Edits to a minibinder against Cys-tRNA(Pro)/Cys-tRNA(Cys) deacylase

The site on this Cys-tRNA(Pro)/Cys-tRNA(Cys) deacylase, from the Terrabacteria group, posed a problem of mixed chemistry. Leucines, methionines and a proline lay among charged side chains and accessible backbone, so a binder had to cover greasy surface without stranding polar groups away from water. All structures and outcomes here were computed by a structure prediction model, and none was tested experimentally.

The target sequence: MAKKKRDRGRSGAAGQKPGAAATPALQVLEQAGVPFTEVEYEHAAHMEHGYALDSAQALGLDPATVFKTLLAEVDGKPVVAVVPANAMLNLKALAKAAGGKKGSMMDPAAAERRTGYVTGGISPLGQKITSPTFIDESARELEYMLVSGGKRTLSVKLAPADLVRVAPQGKFAAVADFSRHF

The starting binder, 66 residues long: MSLEERLPNMSYEELLKLGKELIPEEIYENAIEMGMGSPEGREFLKKMLIILIRIAIKIREEEENQ

Here is the predicted structure of the unmutated complex.
Amino acid sequence: MAKKKRDRGRSGAAGQKPGAAATPALQVLEQAGVPFTEVEYEHAAHMEHGYALDSAQALGLDPATVFKTLLAEVDGKPVVAVVPANAMLNLKALAKAAGGKKGSMMDPAAAERRTGYVTGGISPLGQKITSPTFIDESARELEYMLVSGGKRTLSVKLAPADLVRVAPQGKFAAVADFSRHF
Amino acid sequence: MSLEERLPNMSYEELLKLGKELIPEEIYENAIEMGMGSPEGREFLKKMLIILIRIAIKIREEEENQ
Repeated sequence: MAKKKRDRGRSGAAGQKPGAAATPALQVLEQAGVPFTEVEYEHAAHMEHGYALDSAQALGLDPATVFKTLLAEVDGKPVVAVVPANAMLNLKALAKAAGGKKGSMMDPAAAERRTGYVTGGISPLGQKITSPTFIDESARELEYMLVSGGKRTLSVKLAPADLVRVAPQGKFAAVADFSRHF
Repeated sequence: MSLEERLPNMSYEELLKLGKELIPEEIYENAIEMGMGSPEGREFLKKMLIILIRIAIKIREEEENQ
């Protein structure tokens, strides 16, 4: 069994712990009644040397279900992209999906200020200032996906249809570039 | 103190600004994406920026010597 993995249906009121610190992302999922599982990562040396993919494999999770959350801008307007961790963001495709012309990565310090999260722990849910959210179309075929739960050691496992429903202006779009693996 | 000697002690914001100035745009954008998507967060991005800035300085010095 993975070290801190708990298959807990902390959806809605049934999963709450009195006095537990919750991220804004967890609060959104609980308030929406979305089924999800918290996946906590051990803060070990191997996490300091690897990406979330290596940690997911150590926990027995399918790497194809691990997604990263990125802040970008399309024609100067913020957008959120959720793409597989083993892919790169296709900024041109993102710009097209958002109805614009030019995409660029948001300044990381600005992304932290806008979202209220820290780099490496940005969730697509519960951001302080919300942006339209594009989830890569590859997620449609998955039973579940993992995204950040709002801190660097926390992911949430949930159905992609639920994520797109509760994310701000959530849409599926082909925004990943799979030709460039890490 | 030279720029290269100052890099390890620069702030996150200073490294981002300097990296944007010195690192070719496509490489800089990729580094930002890798850092933002990395669970190590700022520390990973800072390490990448320092390495990439050193490479950029070296390339510019070699171009000046040709």

At the outset, the binder's third helix laid Glu29, Ile32, Glu33 and Met36 around the target's Met105, while its second and fourth helices reached the target's Pro108. Each variant was a single edit to the working design, meaning the best binder up to that point.

Alanine in place of Gly35, in the third helix, was predicted to strengthen binding. Glycine had only grazed the target's Thr119, and alanine brushed Pro108 as well. Next door, the binder's Met36 lost contact with that proline but gained a backbone-to-backbone hydrogen bond with the target's Gly120, while the binder's Glu40 lost a hydrogen bond to the target's Arg152. Alanine favors a helix more than glycine does, so it may have steadied this segment. The edit was kept.

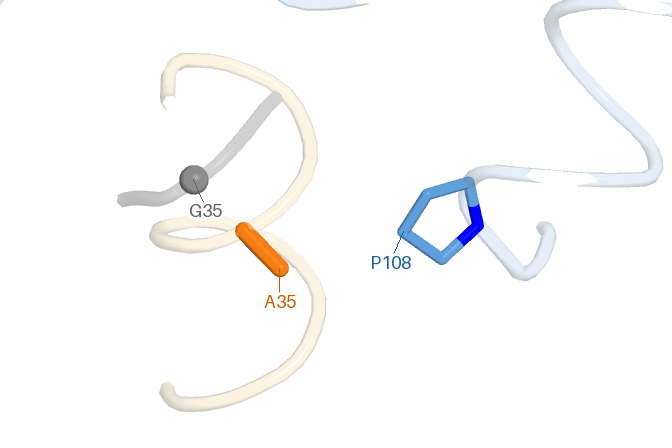
Alanine (orange) in place of the binder's Gly35 (gray), with the target's Pro108 in blue. Throughout, dashed lines are the polar contacts of just the one model drawn; the text follows the consensus of the predictions, so the two can differ.

Aspartate in place of Asn30, on the same helix, was a predicted loss for binding. Both side chains rested against the target's Met88, but the binder's Glu26 lost its salt bridge to the target's Arg180, and the binder's Met36 left the target's Ile122. Perhaps another negative charge unsettled an already acidic helix face.

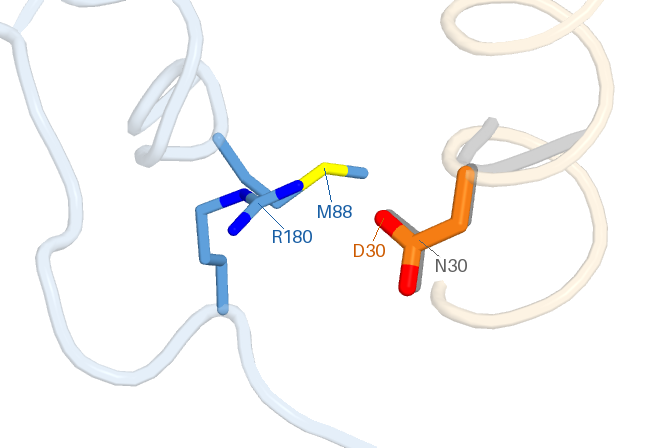
Aspartate in place of Asn30, with the target's Met88 and Arg180.

With aspartate in place of Gly37, affinity was estimated to be higher than that of the working design. At this end of the third helix, a glancing contact with the target's Gly120 gave way to a side chain lying against its Lys68. An acid near a lysine was plausibly favorable, although no salt bridge appeared. Asp37 joined Ala35 in the working design.

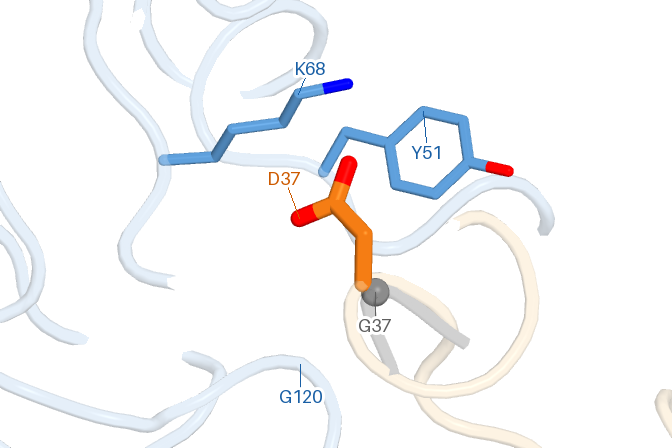
Aspartate in place of Gly37, with the target's Tyr51, Lys68 and Gly120.

For threonine in place of Glu25, the model gave essentially unaltered binding. The glutamate, early in the third helix, had formed a salt bridge with the target's Lys102, whereas threonine found no lasting partner. That ion pair was apparently worth little, as is common where water competes for the charges. The working design retained Glu25.

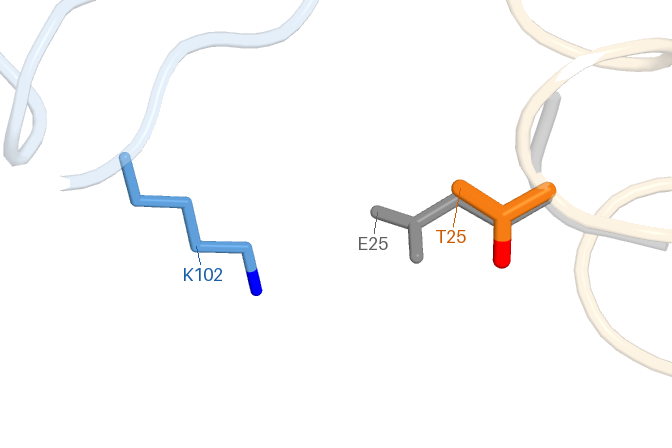
Threonine in place of Glu25, with the target's Lys102.

Asparagine in place of Glu33 greatly weakened predicted binding. From the third helix, glutamate had paired with the target's Lys68, lain against its Leu70, Met88, Leu89 and Met105, and hydrogen bonded to the Leu89 backbone. Asparagine held only the methionine contacts, probably because it was too short to carry its polar end across the nonpolar patch.

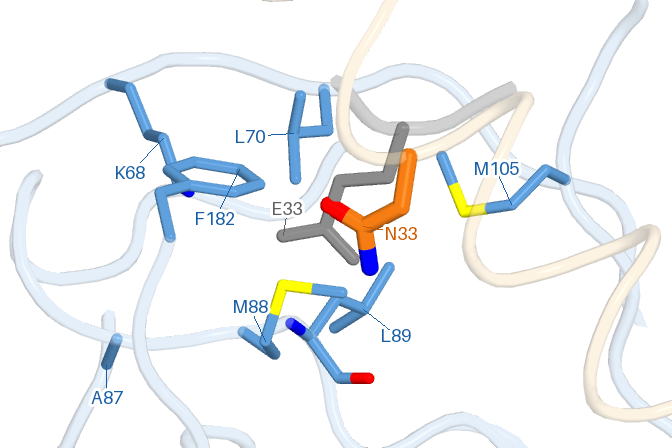
Asparagine in place of Glu33, with target residues including Lys68, Leu70, Met88, Leu89 and Met105.

Leucine in place of Glu29, a turn earlier, was computed to be a loss for binding. Glutamate had touched the target's Leu91 and Ser104 and hydrogen bonded to its Met105 backbone. Leucine sat against Leu91 and Met105, but a hydrocarbon side chain cannot make that bond, and the nonpolar contact evidently did not compensate.

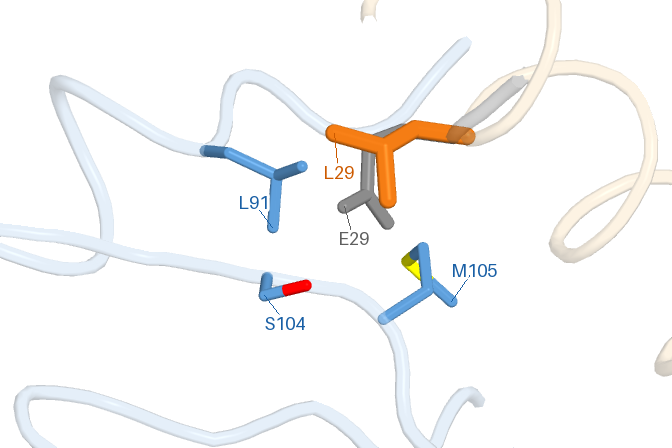
Leucine in place of Glu29, with the target's Leu91, Ser104 and Met105.

The variant with aspartate in place of Glu25 had an estimated affinity close to that of the working design. The shorter acid preserved the charge but lost the bridge to the target's Lys102, again suggesting that this pairing was dispensable. The edit was not adopted.

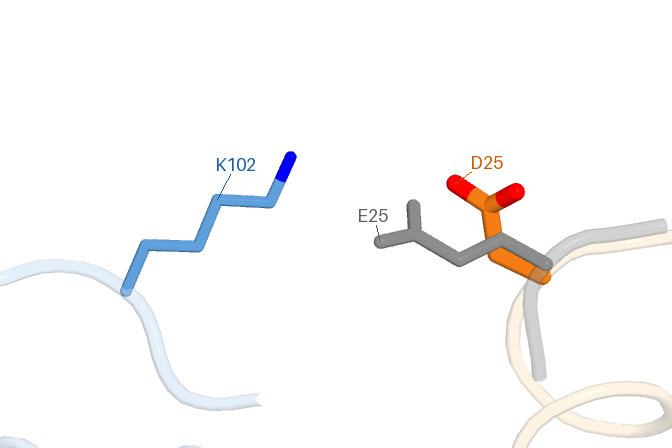
Aspartate in place of Glu25, with the target's Lys102.

For valine in place of Glu33, the model returned severely impaired binding. Valine still met the target's Leu70, Met88 and Met105, but lost the Lys68 salt bridge and all contact with Leu89, including the backbone hydrogen bond. Covering the greasy residues seemed insufficient, and valine's branching also suits a helix poorly.

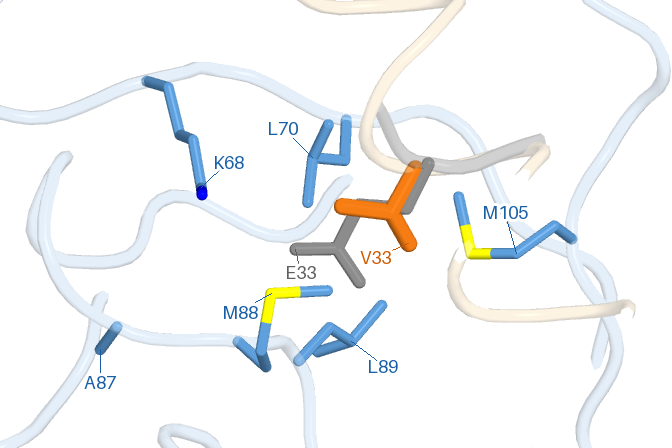
Valine in place of Glu33, with the target's Lys68, Leu70, Ala87, Met88, Leu89 and Met105.

Asparagine in place of Leu45, in the fourth helix, was predicted to weaken binding. Leucine had leaned on the target's Pro108, while asparagine made no persistent contact, and the binder's Tyr12 lost its hydrogen bond to the target's Asp107. New contacts elsewhere with the target's Phe182 did not make up the difference. The proline ring presumably preferred a nonpolar neighbor.

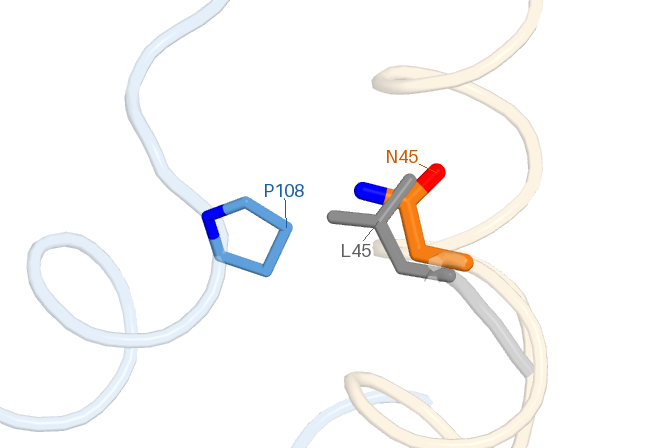
Asparagine in place of Leu45, with the target's Pro108.

Glutamine in place of Glu29 was a loss for modelled binding. The amide touched the target's Met88, Leu91 and Met105, but left Ser104 and hydrogen bonded to the backbone of Leu89 instead of Met105. The binder's Met36 also parted from the target's Met105, although the binder's Asp37 gained hydrogen bonds to the target's backbone. As with leucine, the missing bond to the Met105 backbone was a likely cause.

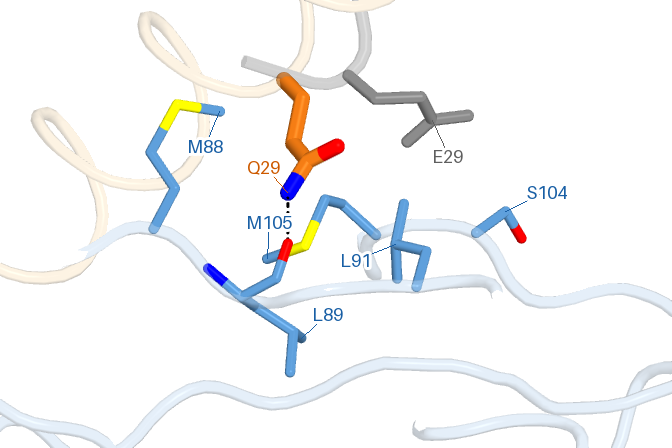
Glutamine in place of Glu29, with the target's Met88, Leu89, Leu91, Ser104 and Met105.

With tyrosine in place of Glu33, estimated affinity fell far below that of the working design. Tyrosine preserved the hydrogen bond to the target's Leu89 backbone but lost Lys68 and Leu70. The binder's Ile32 and Met36 also came away from the target's Pro108 and Leu71, respectively. The hydrogen bond alone was not enough, perhaps because the ring crowded the interface.

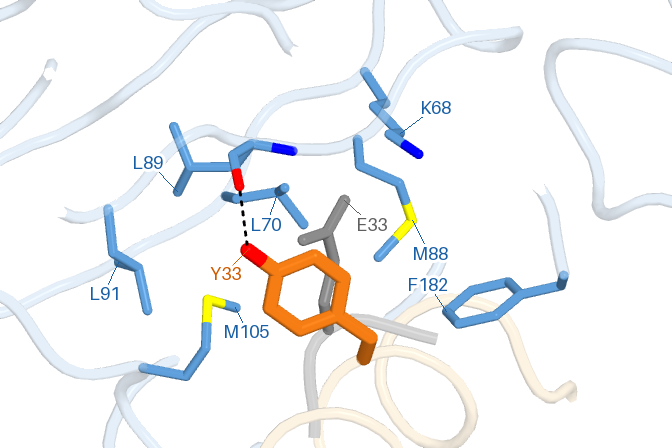
Tyrosine in place of Glu33, with target residues including Lys68, Leu70, Met88, Leu89 and Met105.

For phenylalanine in place of Asn30, the model showed little change in binding. The ring lay against the target's Met88 as asparagine had. Tolerance of so large a neutral residue suggested that aspartate's trouble here had been its charge. Asn30 stayed in the working design.

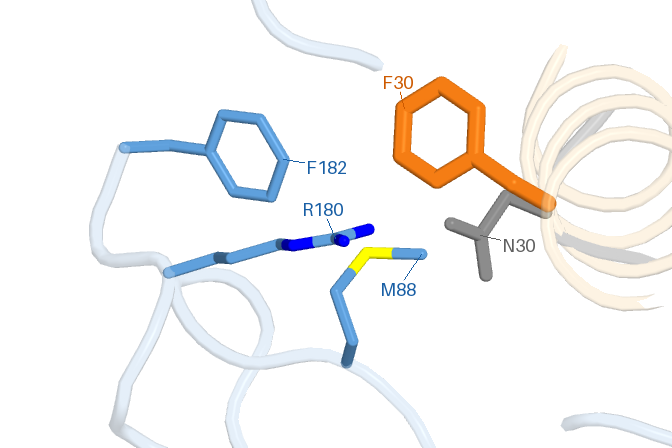
Phenylalanine in place of Asn30, with the target's Met88, Arg180 and Phe182.

Glutamine in place of Glu33 left predicted binding about the same. It gave up the salt bridge to the target's Lys68 but kept the contacts with Leu70, Met88, Leu89 and Met105 and the bond to the Leu89 backbone. This implied that glutamate's length, slim shape and polar tip mattered more than its charge. The edit was not carried forward.

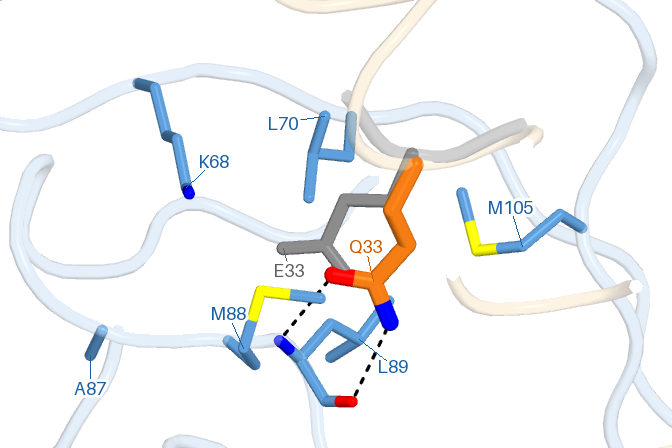
Glutamine in place of Glu33, with the target's Lys68, Leu70, Ala87, Met88, Leu89 and Met105.

Methionine in place of Arg42, in the fourth helix, was a predicted gain for binding. The arginine had paired with the target's Glu112 in the starting complex, but in the working design it lay against Ala109 with its charge near the target's Arg113. Methionine kept the Ala109 contact and added Pro108. Relief of repulsion and better nonpolar cover could both have contributed. Met42 entered the working design.

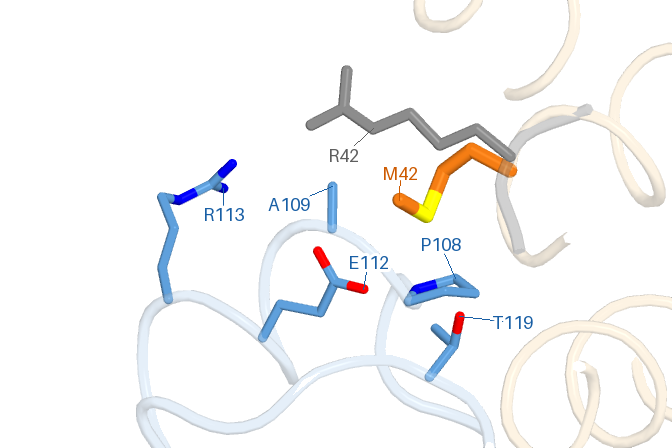
Methionine in place of Arg42, with the target's Pro108, Ala109, Glu112, Arg113 and Thr119.

Tyrosine in place of Glu33, now alongside Met42, gave an estimated affinity far lower than that of the working design. This time it retained glutamate's nonpolar contacts and the bond to the target's Leu89 backbone, and traded the Lys68 salt bridge for a hydrogen bond. Its own contacts hardly explained the drop. However, the binder's Glu29, Asn30 and Met36 lost the target's Leu91, Met88 and Leu70, respectively, consistent with a bulky ring disturbing its neighbors.

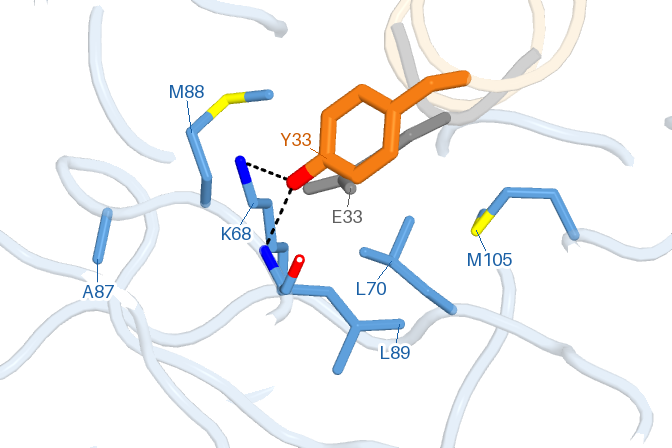
Tyrosine in place of Glu33, with the target's Lys68, Leu70, Ala87, Met88, Leu89 and Met105.

For alanine in place of Glu29, the model indicated sharply impaired binding. Alanine only skimmed the target's Met105, losing the backbone hydrogen bond along with Leu91 and Ser104. Farther off, the binder's Tyr12 let go of the target's Asp107. Leucine and glutamine had at least reached Leu91, which may explain their smaller penalties.

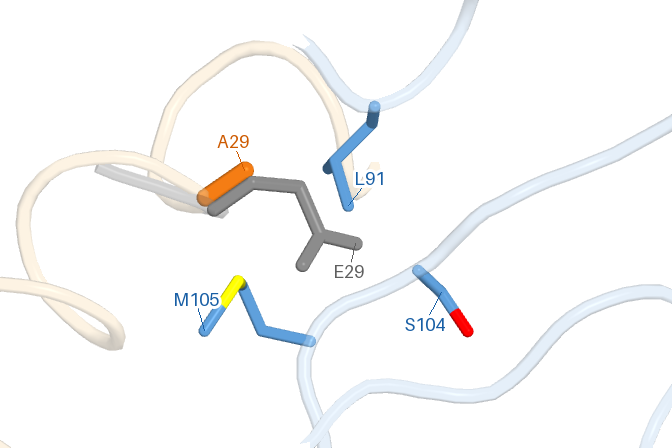
Alanine in place of Glu29, with the target's Leu91, Ser104 and Met105.

Arginine in place of Leu16, in the second helix, left computed binding essentially unchanged. Leucine had scarcely reached the target's Asp107, whereas arginine lay against it and formed a salt bridge. The cost of ordering and partly dehydrating a long charged side chain may have cancelled the attraction. Leu16 was retained.

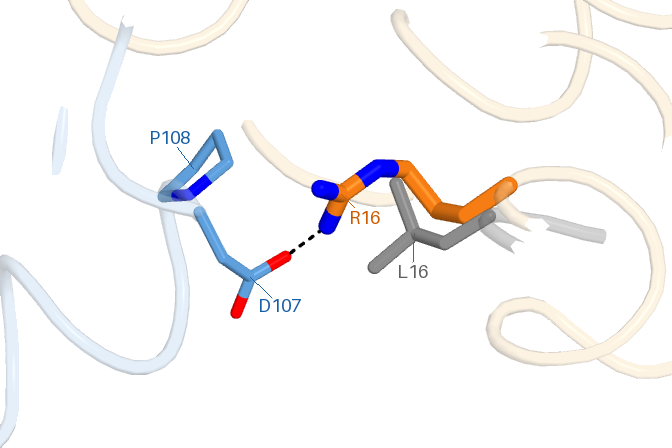
Arginine in place of Leu16, with the target's Asp107 and Pro108.

Threonine in place of Met36 was a large predicted loss for binding. Methionine had extended from the third helix into a pocket lined by the target's Leu70, Leu71, Met105, Met106, Ala111 and Ile122. Threonine kept the backbone hydrogen bond with the target's Gly120, but of that lining it reached only Leu70, presumably leaving the pocket largely unfilled.

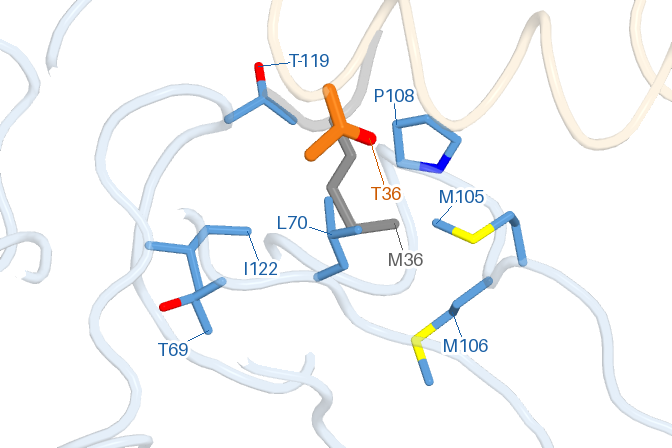
Threonine in place of Met36, with target residues including Leu70, Met105, Met106 and Ile122.

The best design overall carried Ala35, Asp37 and Met42. It was predicted to bind far better than the starting binder, and its interface was modelled with confidence.

Its sequence: MSLEERLPNMSYEELLKLGKELIPEEIYENAIEMAMDSPEGMEFLKKMLIILIRIAIKIREEEENQ

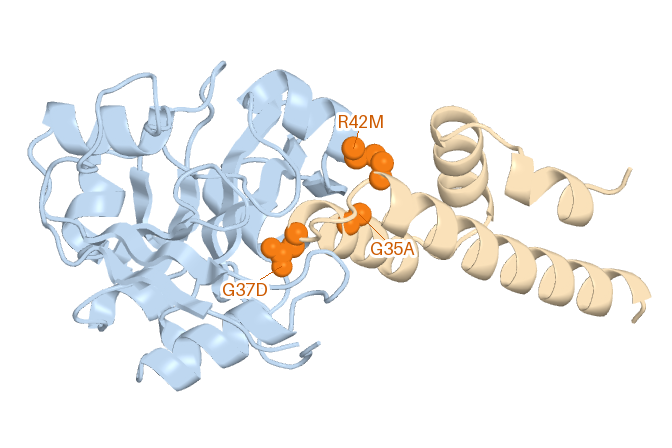
The whole final complex, with the target in pale blue, the binder in pale orange and the side chains that differ from the start as orange spheres.

The predictions favored an interface carried by binder positions 29, 33 and 36. Position 29 did best with glutamate, bonded to the target's Met105 backbone. Position 33 called for glutamate or glutamine, slender and long enough to cross the nonpolar patch to the target's Leu89 backbone, and position 36 for the long hydrophobic reach of methionine. Around these, the model preferred alanine at 35 and aspartate at 37 over glycine, and nonpolar side chains at 42 and 45 against the target's Pro108. Salt bridges from positions 16 and 25 made little predicted difference. The things to avoid were short side chains at 29, 33 or 36, even a similarly sized neutral one at 29, tyrosine at 33, an acid at 30, a small polar residue at 45, and a positive charge at 42 beside the target's Arg113.